# Designing a minibinder for a membrane protein from Bacilli

The target, a membrane protein from Bacilli or possibly one domain of it: MCSSEYIETHRHLFDNGATRFQKFKPNVDYQDGLVGDDLGNSFWLSTKDADIIQEIGKGNNRLYETLLGFDEGYLEDGPLYRLDVSPEVVSQKGVSIPSSNEKGANSWWRPGGRTYPGNMPEGVMKDISTKKGEHIWSIVN

The starting binder, 63 residues long: MKISEKYDELSPEEKEHYDLLYEKYSKLSDEELERLRKFHEEAGRTEAAAYFVAIEVIEEREQ

Modelled complex:
Amino acid sequence: MCSSEYIETHRHLFDNGATRFQKFKPNVDYQDGLVGDDLGNSFWLSTKDADIIQEIGKGNNRLYETLLGFDEGYLEDGPLYRLDVSPEVVSQKGVSIPSSNEKGANSWWRPGGRTYPGNMPEGVMKDISTKKGEHIWSIVN
Amino acid sequence: MKISEKYDELSPEEKEHYDLLYEKYSKLSDEELERLRKFHEEAGRTEAAAYFVAIEVIEEREQ
């Protein structure tokens, strides 16, 4: 079980924004207009970590695949997209760490709140719109 | 101290984690490994299995 101190420290990682890397272009034209899965859940890195990842992996898709936990070759057939939400959006929407109370979750998710195997801290956000105003997007490589 | 020297002391889950990290990082060039090390240090992610395995692969290649 994660301590309340760990959970609070983890949430503060996102005080300066959240960033998501994804292989597909944001779906700004779709009716539901939400980033992530059909329930509106999406997983984000802190913008600080994302900035360092992007600088470190510059010019090298193998390194991006390694840092972000993609399979080798995943990025060979198209661009990697980056979505950013501002600190204001993070504050308004909230960011959570997967809890033991989530359907299908297990205790391994709670203590880490991190990717496997790369140990990257992640936060869950809900109902982030693909429409203008809640996020911006760019192409990484 | 290298994680490989403590491998027999690892739990089954830790062994699986180590093996996957080692497999992935062993495919990287020397330059890519150095960038991986740099990420962990700049991000402050040095208390992580991913960092220690990256360091181990780098040191292994320097011998």

The site combines a nonpolar helical patch (I52, I53, I56, L63 and L67, beside T66) with loops carrying W108, Y116, P117 and M120. Polar residues such as N60 and E72 lie around it. Residues named by letter and number always belong to the target, while "position" always refers to the binder.

All structures and outcomes here are predictions, and real binding may differ. Each variant is built on, and compared with, the best design so far, called the reference.

## 1. What comes of H to N at position 17, L to Q at 20, L to F at 28 and E to F at 42?

Positions 17 and 20 graze Y116, 28 grazes T66, and 42 grazes I56. Predicted affinity is about the same, so the reference stays. The asparagine meets W109 and the phenylalanines reach R62 and I56, while the glutamine finds no steady partner. These contacts bring no clear net gain.

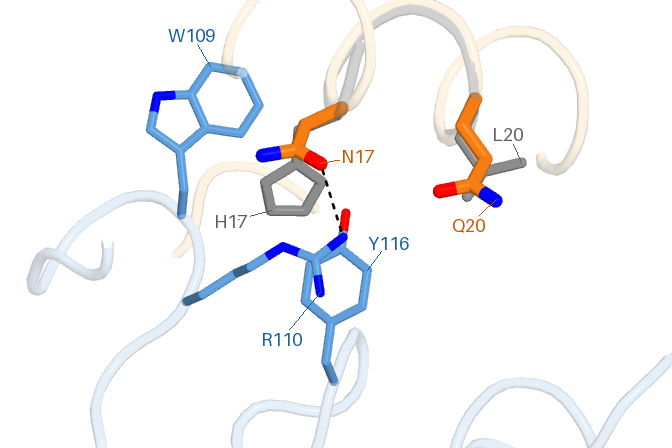
H to N at position 17 and L to Q at 20 near W109, R110 and Y116, with the old binder overlaid on the new pose (old side chains gray, new orange, target blue). Each close-up shows one of several predicted models, with close polar atoms joined by dashes; a bond that most other predictions lack is treated as absent in the text.

## 2. What about L to H at position 21, E to K at 32, R to I at 45 and A to L at 49?

Position 21 rests on P117, 32 hydrogen-bonds to N60, 45 forms a salt bridge with D49, and 49 has no steady contact. The variant is expected to be a far weaker binder. The model cannot place it reliably, perhaps because several contacts are disturbed at once.

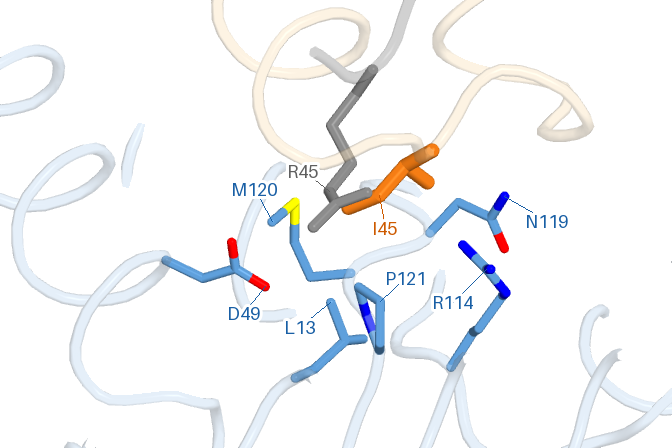
R to I at position 45, with D49, R114 and P121.

## 3. How do L to F at position 36 and R to Q at 45 fare?

The leucine lies against L67, and the arginine touches D49 and P121. These mutations are expected to hurt. The phenylalanine spreads across L63, T66 and L67, and the glutamine hydrogen-bonds to R114, which may not repay the lost salt bridge.

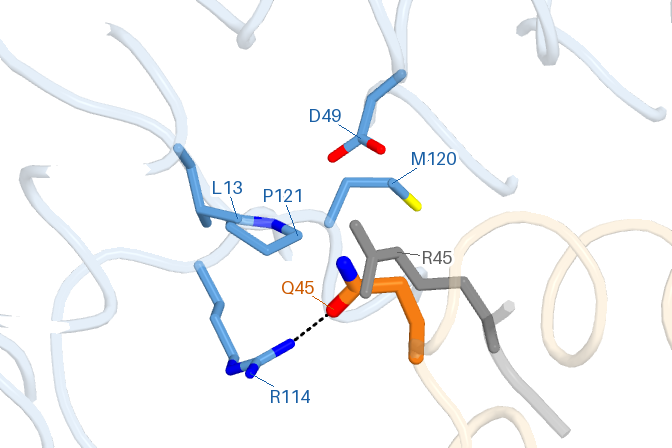
R to Q at position 45, with D49, R114 and P121.

## 4. What happens with F to Y at position 39 and R to Y at 45?

The phenylalanine sits among I52, I53, I56, L67 and M120, and the arginine pairs with D49. Predicted affinity is lower. Position 39 loses L67, and 45 trades its salt bridge for a hydrogen bond to D49. Either change could be responsible.

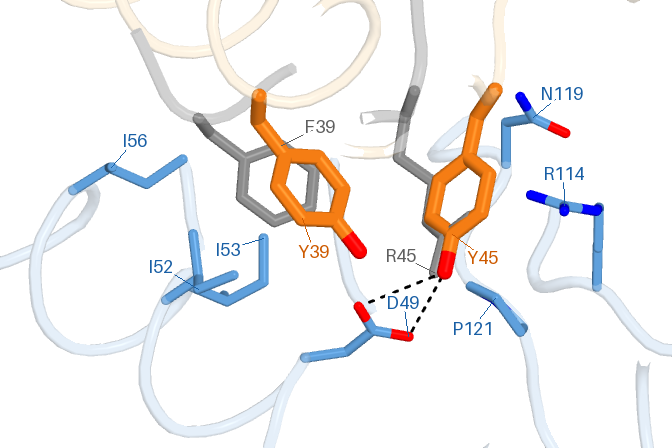
F to Y at position 39 and R to Y at 45, with D49, I52, I53 and I56.

## 5. What follows from H to L at position 17 and E to K at 62?

The histidine brushes Y116, and the glutamate has no steady partner. The pair is expected to hurt badly. The binder adopts a different pose, with the leucine on T66, L67 and P117. An extra nonpolar side chain may favor a competing arrangement.

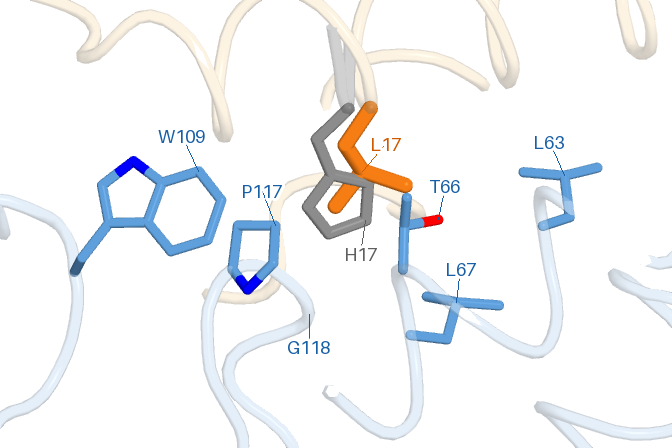
H to L at position 17 near T66, L67 and P117, with the old binder overlaid on the new pose.

## 6. What about R to K at position 35, A to S at 43, A to P at 49 and A to L at 50?

The arginine lies across I56 and L63. Position 43 skims I52, 50 skims P117 and N119, and 49 has no steady contact. Predicted affinity is much lower, and no dependable pose emerges. Proline may distort the helix at 49, though the other mutations could contribute.

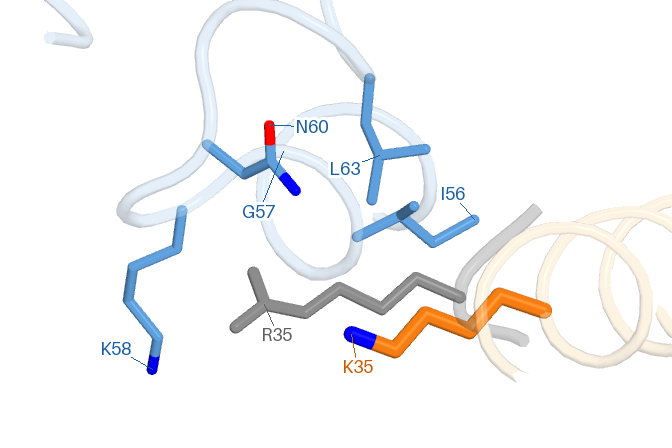
R to K at position 35, with I56, K58 and L63.

## 7. How do F to Y at position 39 and A to E at 48 fare?

The phenylalanine occupies the nonpolar patch, and the alanine just reaches N119. A weaker binder is expected. The glutamate pairs with R114 and hydrogen-bonds to N119, but the tyrosine bonds to D49 and leaves I56 and L67. Lost packing may outweigh the polar gains.

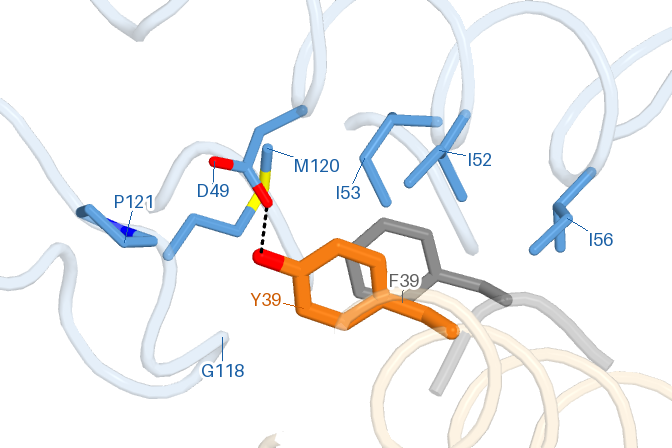
F to Y at position 39, with D49, I52, I53 and M120.

## 8. What comes of L to V at position 21 and F to Q at 39?

The leucine covers P117, and the phenylalanine covers the nonpolar patch. This variant is expected to be far weaker, and its placement is uncertain. A shorter side chain and a polar one probably sacrifice too much hydrophobic packing.

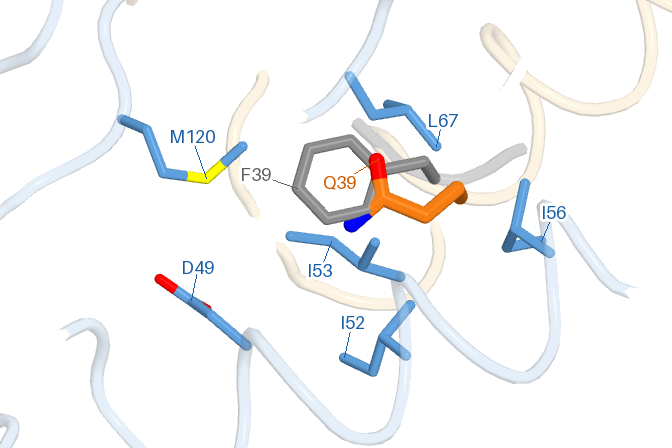
F to Q at position 39 near I52, I56, L67 and M120, with the variant overlaid on the earlier pose.

## 9. What happens with L to Y at position 20 and L to F at 28?

The leucines make only glancing contact, with Y116 and T66 respectively. The mutations are expected to help, and this variant becomes the reference. The tyrosine settles against Y116, the phenylalanine covers R62, L63 and T66, and position 3 gains W108. Larger rings plausibly span gaps that leucine leaves. Variant 1 has the same phenylalanine without a gain, so it may depend on its companions.

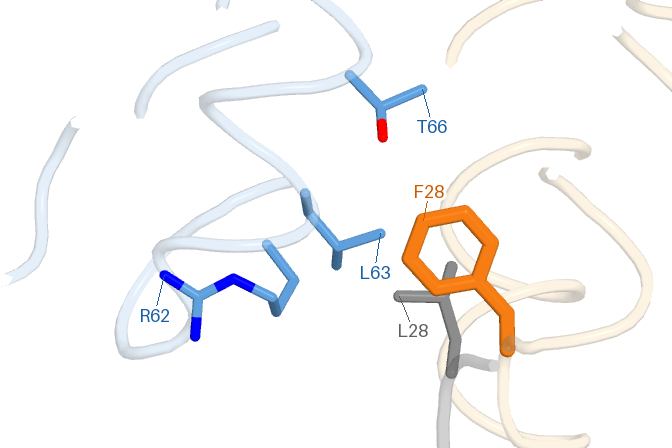
L to F at position 28, with R62, L63 and T66.

## 10. What follows from A to Y at position 43 and A to F at 49?

Position 43 grazes D49 and I52. In the new reference, 49 nestles against W108 and W109, with a backbone hydrogen bond to W108. Predicted affinity is lower. The tyrosine reaches I52 and I56, but 49 loses its contacts, and positions 3 and 10 leave W109. A ring may be too bulky beside the tryptophans.

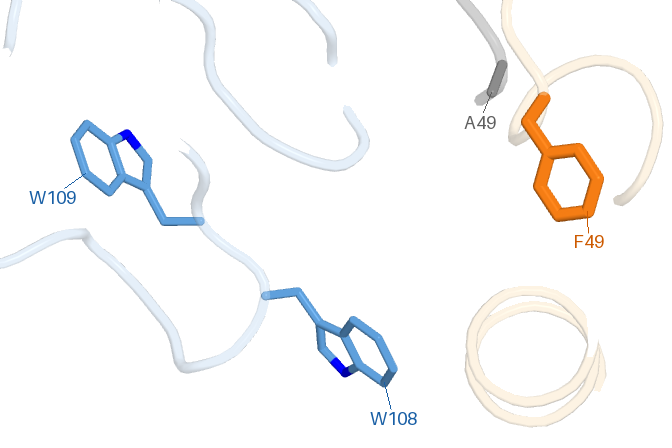
A to F at position 49, with W108 and W109.

## 11. What about H to T at position 40, E to F at 42, A to N at 49 and F to V at 52?

Position 40 skims G118, 42 skims I52, 49 touches both tryptophans, and 52 leans on W108. The set is expected to hurt greatly. The asparagine keeps both tryptophans and the new phenylalanine meets I52, but the threonine and valine have no steady contact. Valine may be too short for W108.

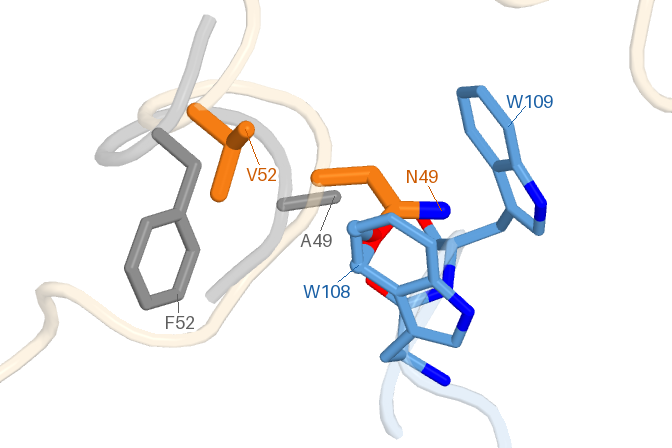
A to N at position 49 and F to V at 52, with W108 and W109.

## 12. How do E to Y at position 13, Y to W at 20, R to Y at 35 and R to K at 45 fare?

Position 13 has no steady partner, 20 rests on Y116, 35 hydrogen-bonds to the backbone of I56 and K58, and 45 pairs with D49. Predicted affinity is far lower, with no trustworthy pose. One possible cause is that tyrosine cannot reproduce arginine's hydrogen bonds at 35.

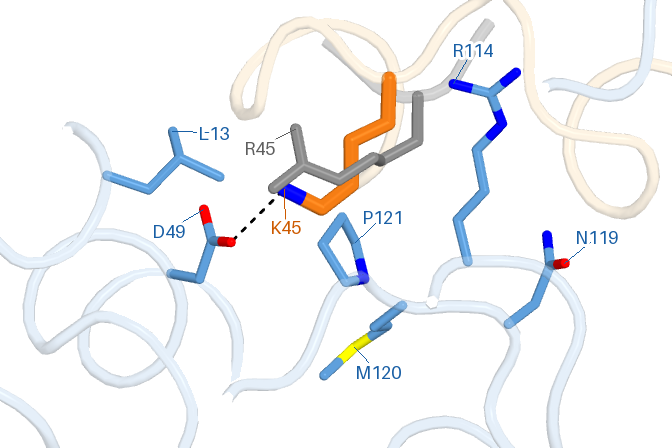
R to K at position 45, with D49, R114 and P121.

## 13. What comes of F to Y at position 39, E to I at 42, R to T at 45 and F to K at 52?

Position 39 fills the nonpolar patch, 42 grazes I52, and 52 touches W108. The arginine pairs with D49 but sits near the like-charged R114. The variant is expected to be a stronger binder, and all four mutations carry forward.

Unlike in variants 4 and 7, the tyrosine keeps the whole patch, and it hydrogen-bonds to the G118 backbone. The isoleucine meets I52, the threonine meets N119, and the lysine retains W108. The new neighbors may let tyrosine fit, and removing arginine may ease repulsion, but no mutation is tested alone.

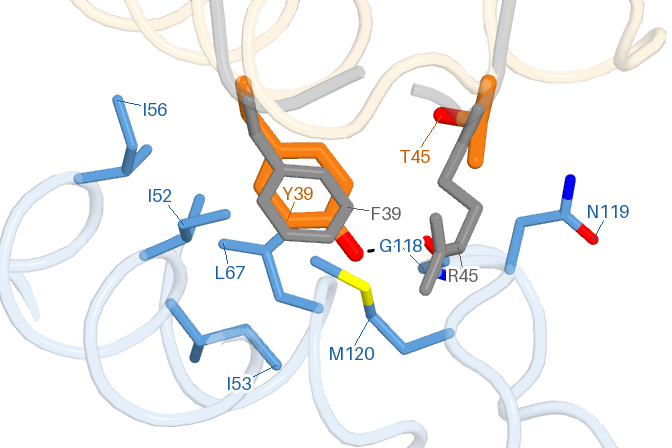
F to Y at position 39 and R to T at 45, with I52, L67, G118 and N119.

## 14. What happens with H to E at position 17 and A to D at 48?

The histidine touches W109 and R110 and hydrogen-bonds to Y116, while the alanine brushes W108 and N119. Predicted affinity is higher, making this the reference. The glutamate keeps the Y116 bond, the aspartate bonds to N119, and position 16 gains W108. These contacts seem to outweigh the tryptophan packing lost at positions 3, 14 and 17.

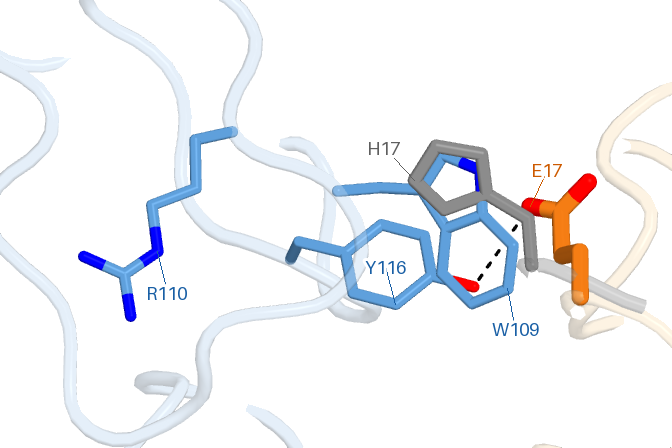
H to E at position 17, with W109, R110 and Y116.

## 15. What follows from S to T at position 26 and R to H at 61?

Neither residue has a steady contact with the target. The pair is expected to hurt severely. Both replacements also stay clear, and position 28 gains T66, so the contacts do not explain the result.

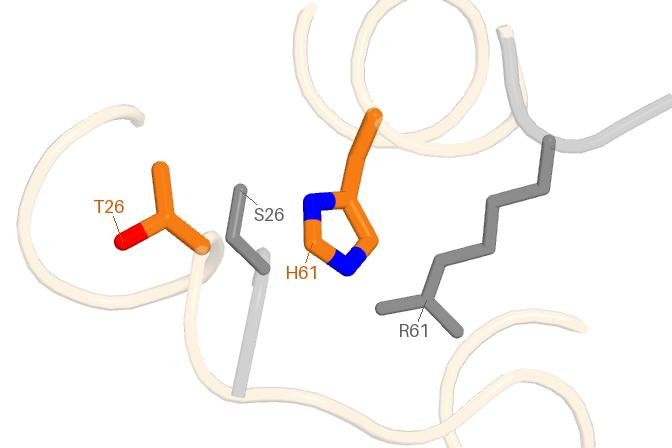
S to T at position 26 and R to H at 61, with no target residue close enough to draw.

## 16. What about K to R at position 24, R to L at 35, Y to F at 39 and A to E at 43?

Position 24 touches T66, and 43 grazes M120. Position 35 hydrogen-bonds to the backbone of I56 and K58, and 39 to that of G118. A weaker binder is expected. The new arginine bonds to T66 and the F70 backbone, but 35 and 39 lose their hydrogen bonds, and the glutamate approaches the like-charged D49. Both effects probably count against it.

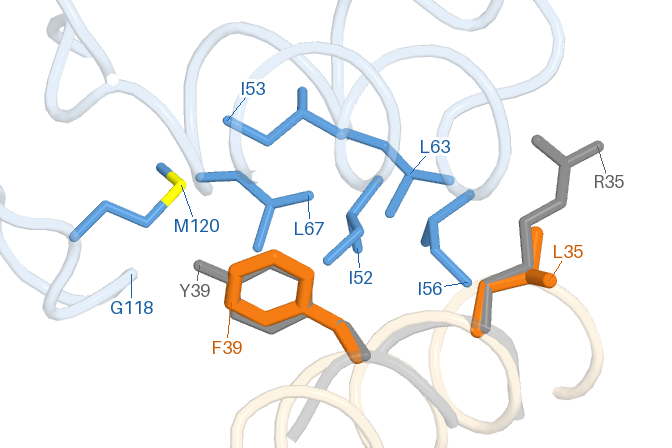
Y to F at position 39 and R to L at 35, with I56, L63 and G118.

## 17. How do K to Q at position 27 and K to E at 38 fare?

The first lysine forms a salt bridge with E72, and the second lies along I56. Predicted affinity is much lower. The pose changes, leaving the glutamine without a steady partner and the glutamate only skimming G118. The lysines may help orient the binder.

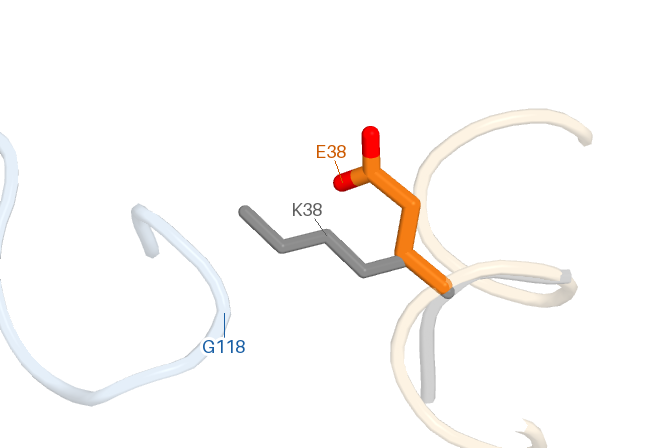
K to E at position 38 near G118, with the old binder overlaid on the new pose.

## 18. What comes of E to V at position 17 and Y to L at 25?

The glutamate hydrogen-bonds to Y116, and the tyrosine lightly touches T66 and P117. The variant is expected to be far weaker. Valine touches Y116 but cannot bond to it, and leucine has no steady contact. The pose shifts, breaking the E72 salt bridge and the G118 hydrogen bond. As in variant 5, a nonpolar residue at 17 may unsettle the interface.

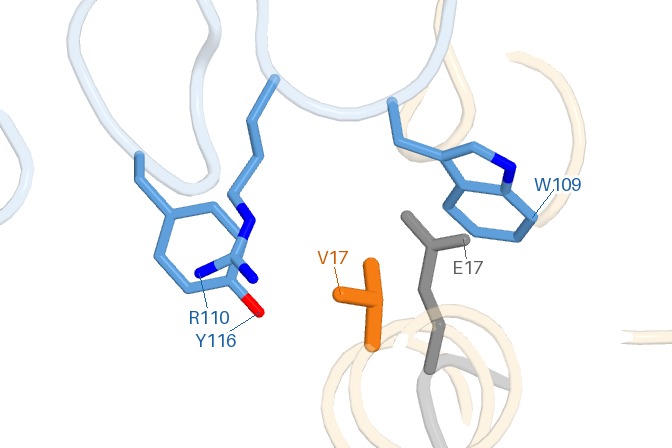
E to V at position 17, with W109, R110 and Y116.

## What does this target want from a binder?

The best design is variant 14, which also carries the mutations of variants 9 and 13: MKISEKYDELSPEEKEEYDYLYEKYSKFSDEELERLRKYHEIAGTTEDAAYKVAIEVIEEREQ

It is expected to be a far stronger binder than the starting design, and its modelled interface is confident.

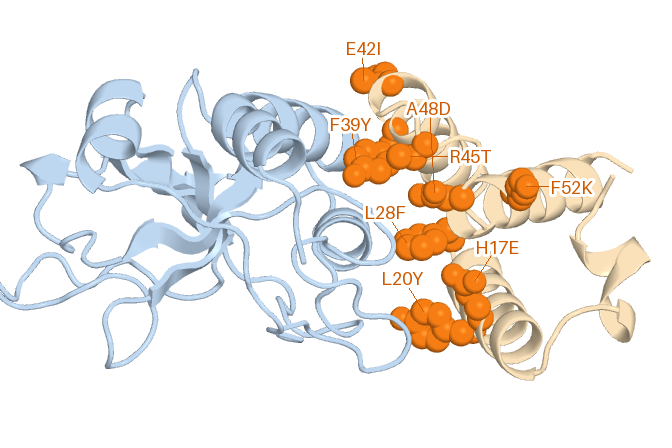
The final complex, with the target pale blue, the binder pale orange and side chains that differ from the start as orange spheres.

The predictions favor an aromatic ring at position 39, against I52, I56, L67 and M120. Tyrosine suits it when accompanied by isoleucine at 42, threonine at 45 and lysine at 52, where it also bonds to the G118 backbone. Tyrosine at 20 covers W108 and Y116, phenylalanine at 28 covers R62 and L63, and leucines at 21 and 36 add nonpolar packing.

Around this core, they favor polar side chains with specific partners: glutamate at 17 for Y116, lysine at 27 for E72, glutamate at 32 for N60, arginine at 35 for the I56 and K58 backbone, and aspartate at 48 for N119.

They disfavor variants with a nonpolar residue at 17, glutamine at 39, an acid at 43, or replacements for alanine at 49, arginine at 35 or the lysines at 27 and 38. Since mutations always come in groups, these preferences remain inferences.